A tyrosine on a loop of the target, an SMI1/KNR4 family protein from Eubacterium ventriosum, is the landmark of this site: side chains from two strands and the helix of a 64-residue minibinder gather around it.

Target sequence: MKLFDEGIKITKEDILEFEEKLNTKFPEAYVDFLLESNGGTPEEDLAFDFIDIASNKKNSTDIREFYIFYPEGESSYDDIIKVNYIMKSEGLVPEECLVFADDSAGNPICMKTGGENQESIFFCDHELENTNDGYLLMSKVADSFDEFIEKLYIIE

Starting binder: GIHRDGDEGMEVDLDEETGIITVTFYRYDPDAGDYVETKEKSFPVADLTFVERVIIAYHLRQPQ

A model of the two together, with the target as the first chain:
Amino acid sequence: MKLFDEGIKITKEDILEFEEKLNTKFPEAYVDFLLESNGGTPEEDLAFDFIDIASNKKNSTDIREFYIFYPEGESSYDDIIKVNYIMKSEGLVPEECLVFADDSAGNPICMKTGGENQESIFFCDHELENTNDGYLLMSKVADSFDEFIEKLYIIE
Amino acid sequence: GIHRDGDEGMEVDLDEETGIITVTFYRYDPDAGDYVETKEKSFPVADLTFVERVIIAYHLRQPQ
Repeated sequence: MKLFDEGIKITKEDILEFEEKLNTKFPEAYVDFLLESNGGTPEEDLAFDFIDIASNKKNSTDIREFYIFYPEGESSYDDIIKVNYIMKSEGLVPEECLVFADDSAGNPICMKTGGENQESIFFCDHELENTNDGYLLMSKVADSFDEFIEKLYIIE
Repeated sequence: GIHRDGDEGMEVDLDEETGIITVTFYRYDPDAGDYVETKEKSFPVADLTFVERVIIAYHLRQPQ
């Protein structure tokens, strides 16, 4: 998978600082991904399938962008620290989740960072009715970040 | 004006005739003693994604 518009190269030390800022431990597969590419936009149009939890039917969506870590202060919509702070402050995703990407509609893609199903990947659909607690409704996509990457396919 | 959240700020301008939204990001610079522009983006408001809308709405609720 080739990415463009990546963030600046980051080190393991940078990642430790980001874990502290987000009060979470990143899965090893995601750390390895970040060390190779600090986020960015897929050069190819990539999609993945999942079972929609609301309908119990197979559905698919794409990836627009993997969010970026900005160690030195450029801030934008794709700043993963800002995205997670705001999404959690708005009560849209649980604290034990890390939003790391979105689809073309801006639906978040996140990973569980604690609790049950730790490391599992979820698709959060903003067009469905939120849970009683106010969170975006989440459909499981994969058991890990590595599995999520393996499930991506090129759409034409 | 600039809507401020700690060291970060945002300003939004919508040209209602064209539907182009311009979003300007700011960060507090202690050397300048003020907020300085870090990035500016313009695009059709109809192209805003959900996450972008959430971020903009959050900042617009912050004090100017």

That tyrosine is Tyr77. Nearby, a target helix presents Lys82, Ile86 and Glu90, and target loops supply Leu92, Ala105, His126 and Leu136. Every structure and outcome here is a computed prediction, with nothing measured at the bench. All mutations are in the binder, and each mutant is built on and compared with the template, the best design so far.

## Mutant 1: F25K

Binder Phe25, on strand 3, lies against target Ser75, Ser76 and Tyr77. With F25K, binding is expected to fall far below the template's. The binder can no longer be placed reliably, probably because a flexible, charged lysine cannot cover this loop as a flat ring does. The template stays.

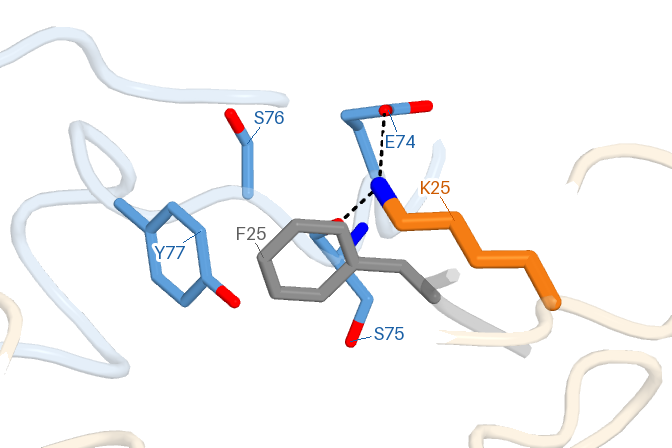
F25K beside target Glu74, Ser75, Ser76 and Tyr77, with the old side chain gray, the new one orange and target residues blue. In every panel, a dashed line is a polar contact in that particular model; the text goes by what most predictions agree on, which may be fewer bonds.

## Mutant 2: F25H+F43V+V51A+I55R

Binder Phe25, Phe43 and Ile55 all touch target Tyr77. On the binder's helix, Ile55 also reaches target Ile86, while Val51 meets target Val83 and Pro108. For this mutant, predicted binding deteriorates sharply, and no dependable complex emerges. Losing so much nonpolar surface may be responsible, though no single mutation can be blamed.

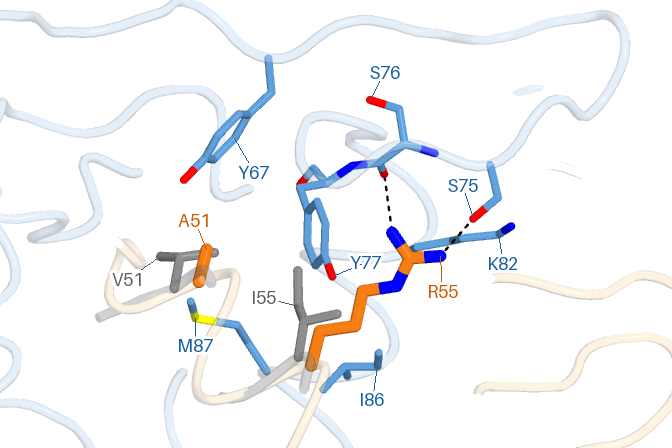
I55R and V51A among target residues including Tyr77, Lys82, Ile86 and Met87.

## Mutant 3: F25Q+F43Y+I55D+R61H

The same three binder neighbors of target Tyr77 change, along with binder Arg61, which forms a salt bridge with target Glu90. Following these mutations, the binder is predicted to bind much more weakly. Its position is uncertain; the cost of burying an aspartate where isoleucine sat is one plausible contributor.

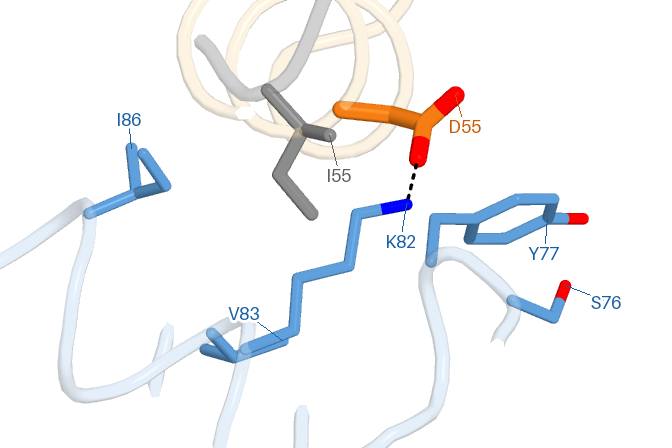
I55D with target Ser76, Tyr77, Lys82, Val83 and Ile86.

## Mutant 4: T49I

Binder Thr49, in the loop before the helix, rests on target Ala105 and Gly106. Once T49I is made, binding is expected to decrease. Isoleucine keeps both contacts and adds target Arg64, but binder Arg27 and His59 lose their hydrogen bonds to target Gly73 and Lys82. Those distant losses may outweigh the local gain, and threonine stays.

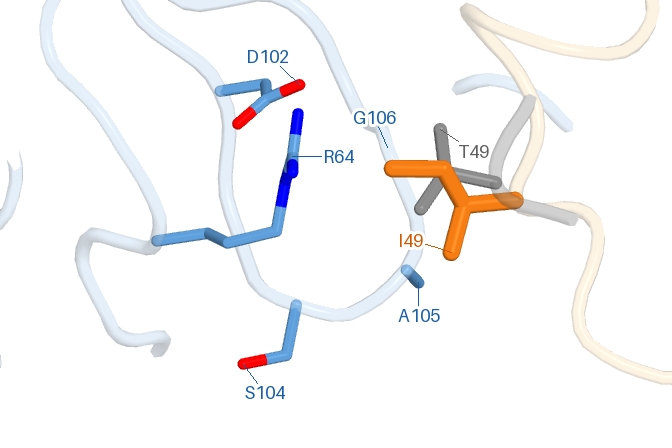
T49I near target Arg64, Ala105 and Gly106.

## Mutant 5: V23F+K39H+T49E+R61K

Binder Val23 touches target Tyr77, and binder Thr49 touches target Ala105 and Gly106. Binder Lys39 and Arg61 pair with target Glu74 and Glu90, respectively. Relative to the template, modelled binding worsens greatly. With no trustworthy arrangement to inspect, disruption of the two salt bridges is only one possible cause.

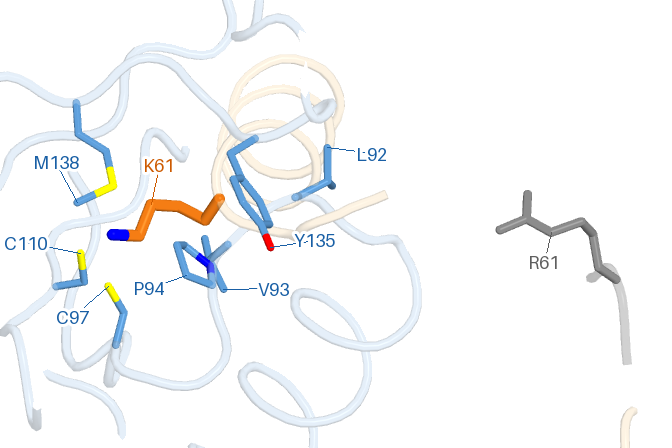
R61K, with the mutant overlaid on the template's pose, and target residues including Leu92, Val93, Pro94 and Tyr135.

## Mutant 6: R27K+T38S+T49E+F50M

Binder Arg27 hydrogen-bonds to the backbone of target Gly73, and binder Thr38 grazes target Ser75. Binder Thr49 and Phe50 sit at the target's Ala105–Gly106 loop. After these mutations, the binder is predicted to hold far more weakly, with no clear docking position. Both mutants carrying T49E fare badly, but neither isolates it.

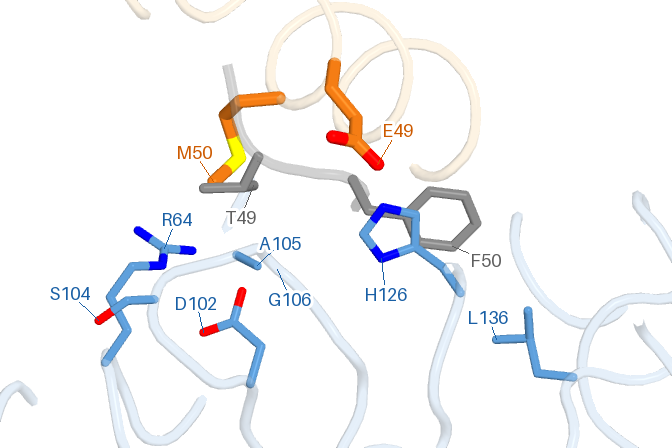
F50M and T49E, overlaid on the template's pose, with target residues including Arg64, Asp102, Ala105 and His126.

## Mutant 7: F50N

At the start of the helix, binder Phe50 nestles among target Leu92, Gly106, His126 and Leu136, and its backbone hydrogen-bonds to that of target Ala105. With asparagine here, binding is expected to drop steeply. The modelled complex becomes unreliable, suggesting that this pocket needs a large hydrophobic side chain and that a backbone able to hydrogen-bond is not enough.

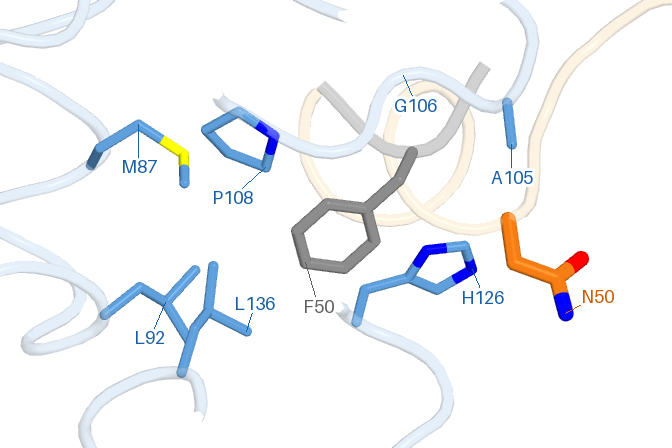
F50N, overlaid on the template's pose, among target residues including Leu92, Ala105, His126 and Leu136.

## Mutant 8: V23F

Binder Val23, on strand 3, touches target Tyr77. For V23F alone, predicted binding deteriorates. Phenylalanine still meets the tyrosine, and binder Glu52 gains a salt bridge with target Arg64, so the contacts do not explain the decline. The starting design remains the template.

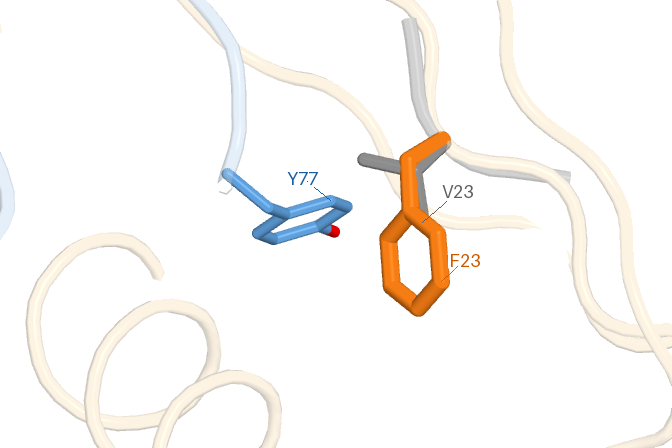
V23F next to target Tyr77.

## Mutant 9: I55Y

Binder Ile55 extends from the helix to target Tyr77 and Ile86. Following I55Y, the binder is predicted to bind more strongly, and this becomes the template. Tyrosine keeps both contacts, adds target Ser76, Lys82 and Val83, and hydrogen-bonds to the Ser76 backbone. A ring with a polar tip seems suited to spanning the target's helix and loop.

Elsewhere, binder Asp5 pairs with target Lys82, and binder Phe50 and Val51 reach target Met87, although binder Arg27 and His59 lose their hydrogen bonds.

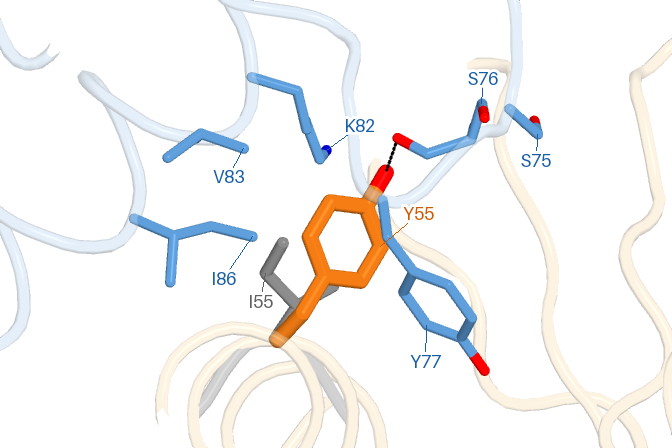
I55Y with target Ser75, Ser76, Tyr77, Lys82, Val83 and Ile86.

## Mutant 10: E52W

Binder Glu52, on the helix, leans against target Tyr77. Once tryptophan replaces it, binding is expected to decrease greatly, so glutamate stays. No well-defined complex is found. Perhaps the bulky indole cannot fit among the side chains already surrounding that tyrosine.

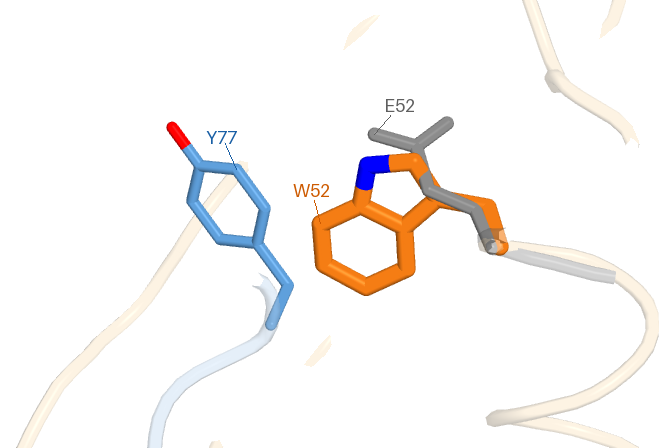
E52W next to target Tyr77.

## Mutant 11: E8P+Y55E+Y58F

Binder Glu8, on strand 2, now hydrogen-bonds to target Ser75 and forms a salt bridge with target Lys82. Binder Tyr55 spans the target's loop and helix, while binder Tyr58 covers target Tyr85 and Ile86. Against the template, computed binding deteriorates severely, and the binder's placement is doubtful. Proline may distort the strand, and glutamate puts charge where a ring fitted, but the effects cannot be separated.

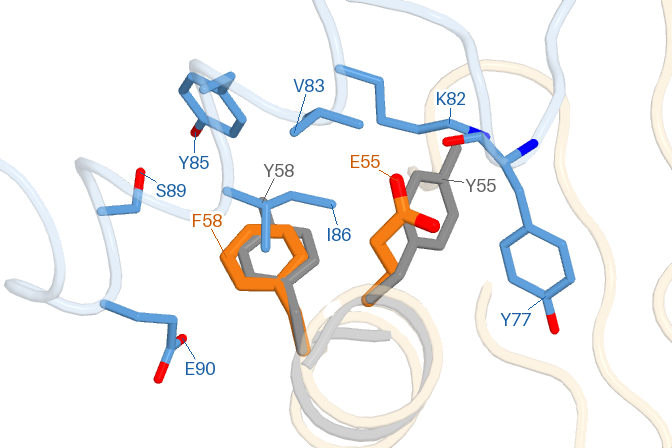
Y55E and Y58F with target residues including Tyr77, Lys82, Tyr85 and Ile86.

## Mutant 12: E8T+F50W+Y58W

Binder Glu8 and Tyr58, which face the target's helix, change again, together with binder Phe50 in the pocket by target Leu92. After these mutations, the binder is predicted to bind more tightly, and all three enter the template.

Binder Thr8 hydrogen-bonds to target Lys82 in place of the salt bridge, and binder Asp5 adds a backbone hydrogen bond to that lysine. Binder Trp50 keeps the same pocket partners, while Trp58 extends to target Ser89 and Glu90; binder Val51 loses target Val83. Larger rings may bury more surface, but the credit belongs to the set.

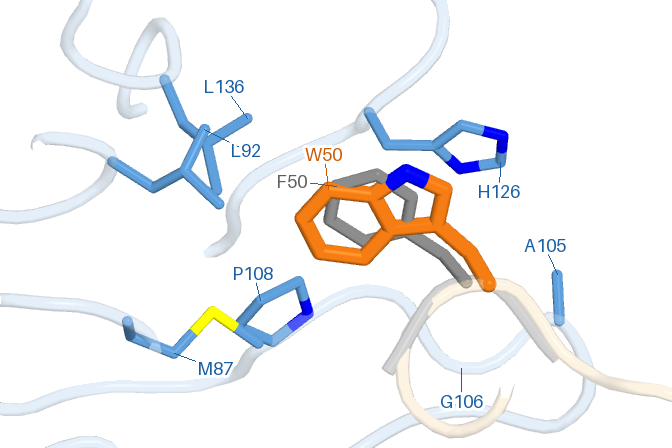
F50W among target Met87, Leu92, Ala105, Gly106, Pro108, His126 and Leu136.

## Mutant 13: M10L+A57S+W58Y+H59F

Binder Met10 and Ala57 have no lasting contact with the target. Binder Trp58 lies along the target's helix, and binder His59 only brushes target Lys82 and Ile86. With these mutations, binding is expected to increase, giving a new template.

Binder Phe59 now settles against target Lys82 and Ile86, and binder Val23 regains target Tyr77. The restored Tyr58 touches only target Ile86, and binder Asp5 loses its backbone hydrogen bond. Phenylalanine plausibly suits the isoleucine and the lysine's hydrocarbon stem, though it is not tested alone.

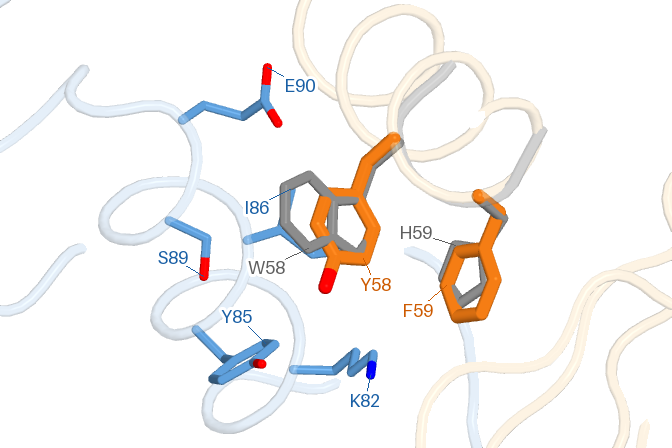
W58Y and H59F with target Lys82, Tyr85, Ile86, Ser89 and Glu90.

## Mutant 14: R27G+V51L+Y55I

Binder Arg27 skims target Glu72 and Gly73, and binder Val51 touches target Gly106. Binder Tyr55 still spans loop and helix, now hydrogen-bonding to target Ser75. For this combination, predicted binding deteriorates greatly, and the template stands.

Binder Leu51 adds target Tyr67, Val83 and Met87, but Gly27 offers no stable contact, and Ile55 gives up the hydrogen bond along with target Ser76 and Lys82. Binder Trp50 and Phe59 also lose target Gly106 and Ile86, respectively. Given the I55Y result, removing the tyrosine probably contributes.

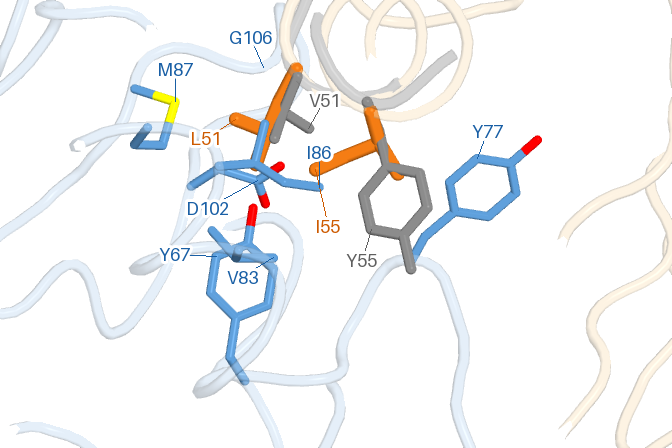
V51L and Y55I with target residues including Tyr67, Tyr77, Val83 and Met87.

## Mutant 15: E16P

Binder Glu16 sits in a loop away from the interface. Following E16P, the binder is predicted to bind about as strongly as before. Proline is likewise clear of the target, which probably explains the tolerance, although binder Thr8 loses its packing against target Lys82. The mutation is not kept.

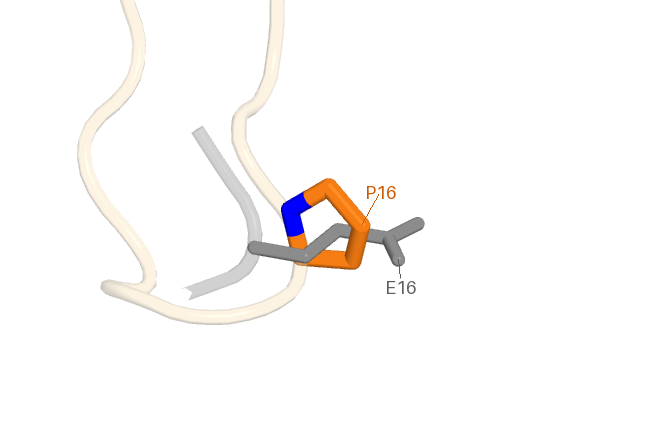
E16P, with no target residue near enough to draw.

## Mutant 16: F43K

Binder Phe43, on strand 4, touches target Tyr77. Once F43K is introduced, binding is expected to increase, and the mutation is kept. Lysine makes no persistent target contact, and binder Val54 loses target Leu92, so the contacts leave this gain unexplained.

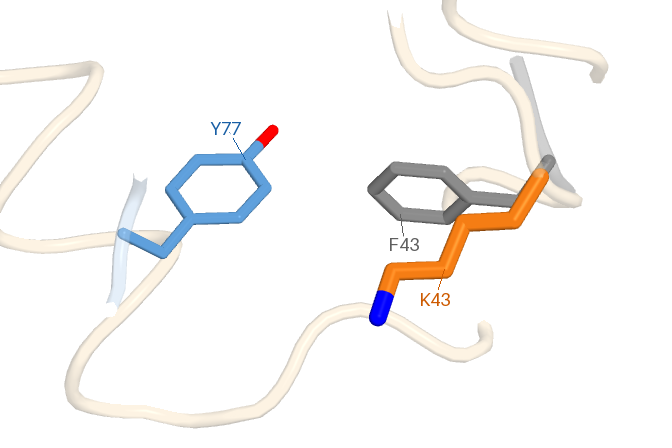
F43K with target Tyr77.

## The resulting design

The best design carries E8T+M10L+F43K+F50W+I55Y+A57S+H59F. It is predicted to bind far better than the starting design, and its interface is modelled with confidence.

Final binder: GIHRDGDTGLEVDLDEETGIITVTFYRYDPDAGDYVETKEKSKPVADLTWVERVYISYFLRQPQ

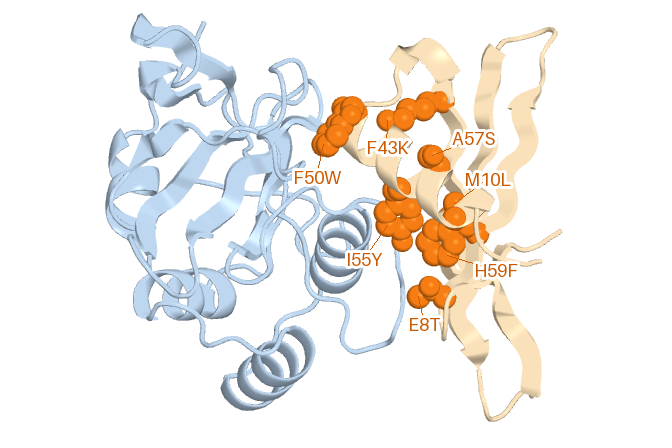
The final complex, with the target pale blue, the binder pale orange and side chains that differ from the start as orange spheres.

The predictions favor aromatic side chains at three binder positions: phenylalanine at 25 against the target's Ser75–Tyr77 loop, tryptophan or phenylalanine at 50 in the pocket by target Leu92 and His126, and tyrosine at 55 bridging the target's loop and helix. Rings at binder positions 58 and 59 cover target Ile86, though changes there are tested only in combination. At the edges, the favored design has polar partners: binder Asp5 and Thr8 for target Lys82, and binder Arg61 for target Glu90.

The predictions disfavor lysine at binder position 25, asparagine at 50, isoleucine at 49 and every tested combination placing a charge at 55. They also caution against adding rings indiscriminately around target Tyr77: valine is preferred to phenylalanine at binder position 23, glutamate to tryptophan at 52, and lysine to phenylalanine at 43.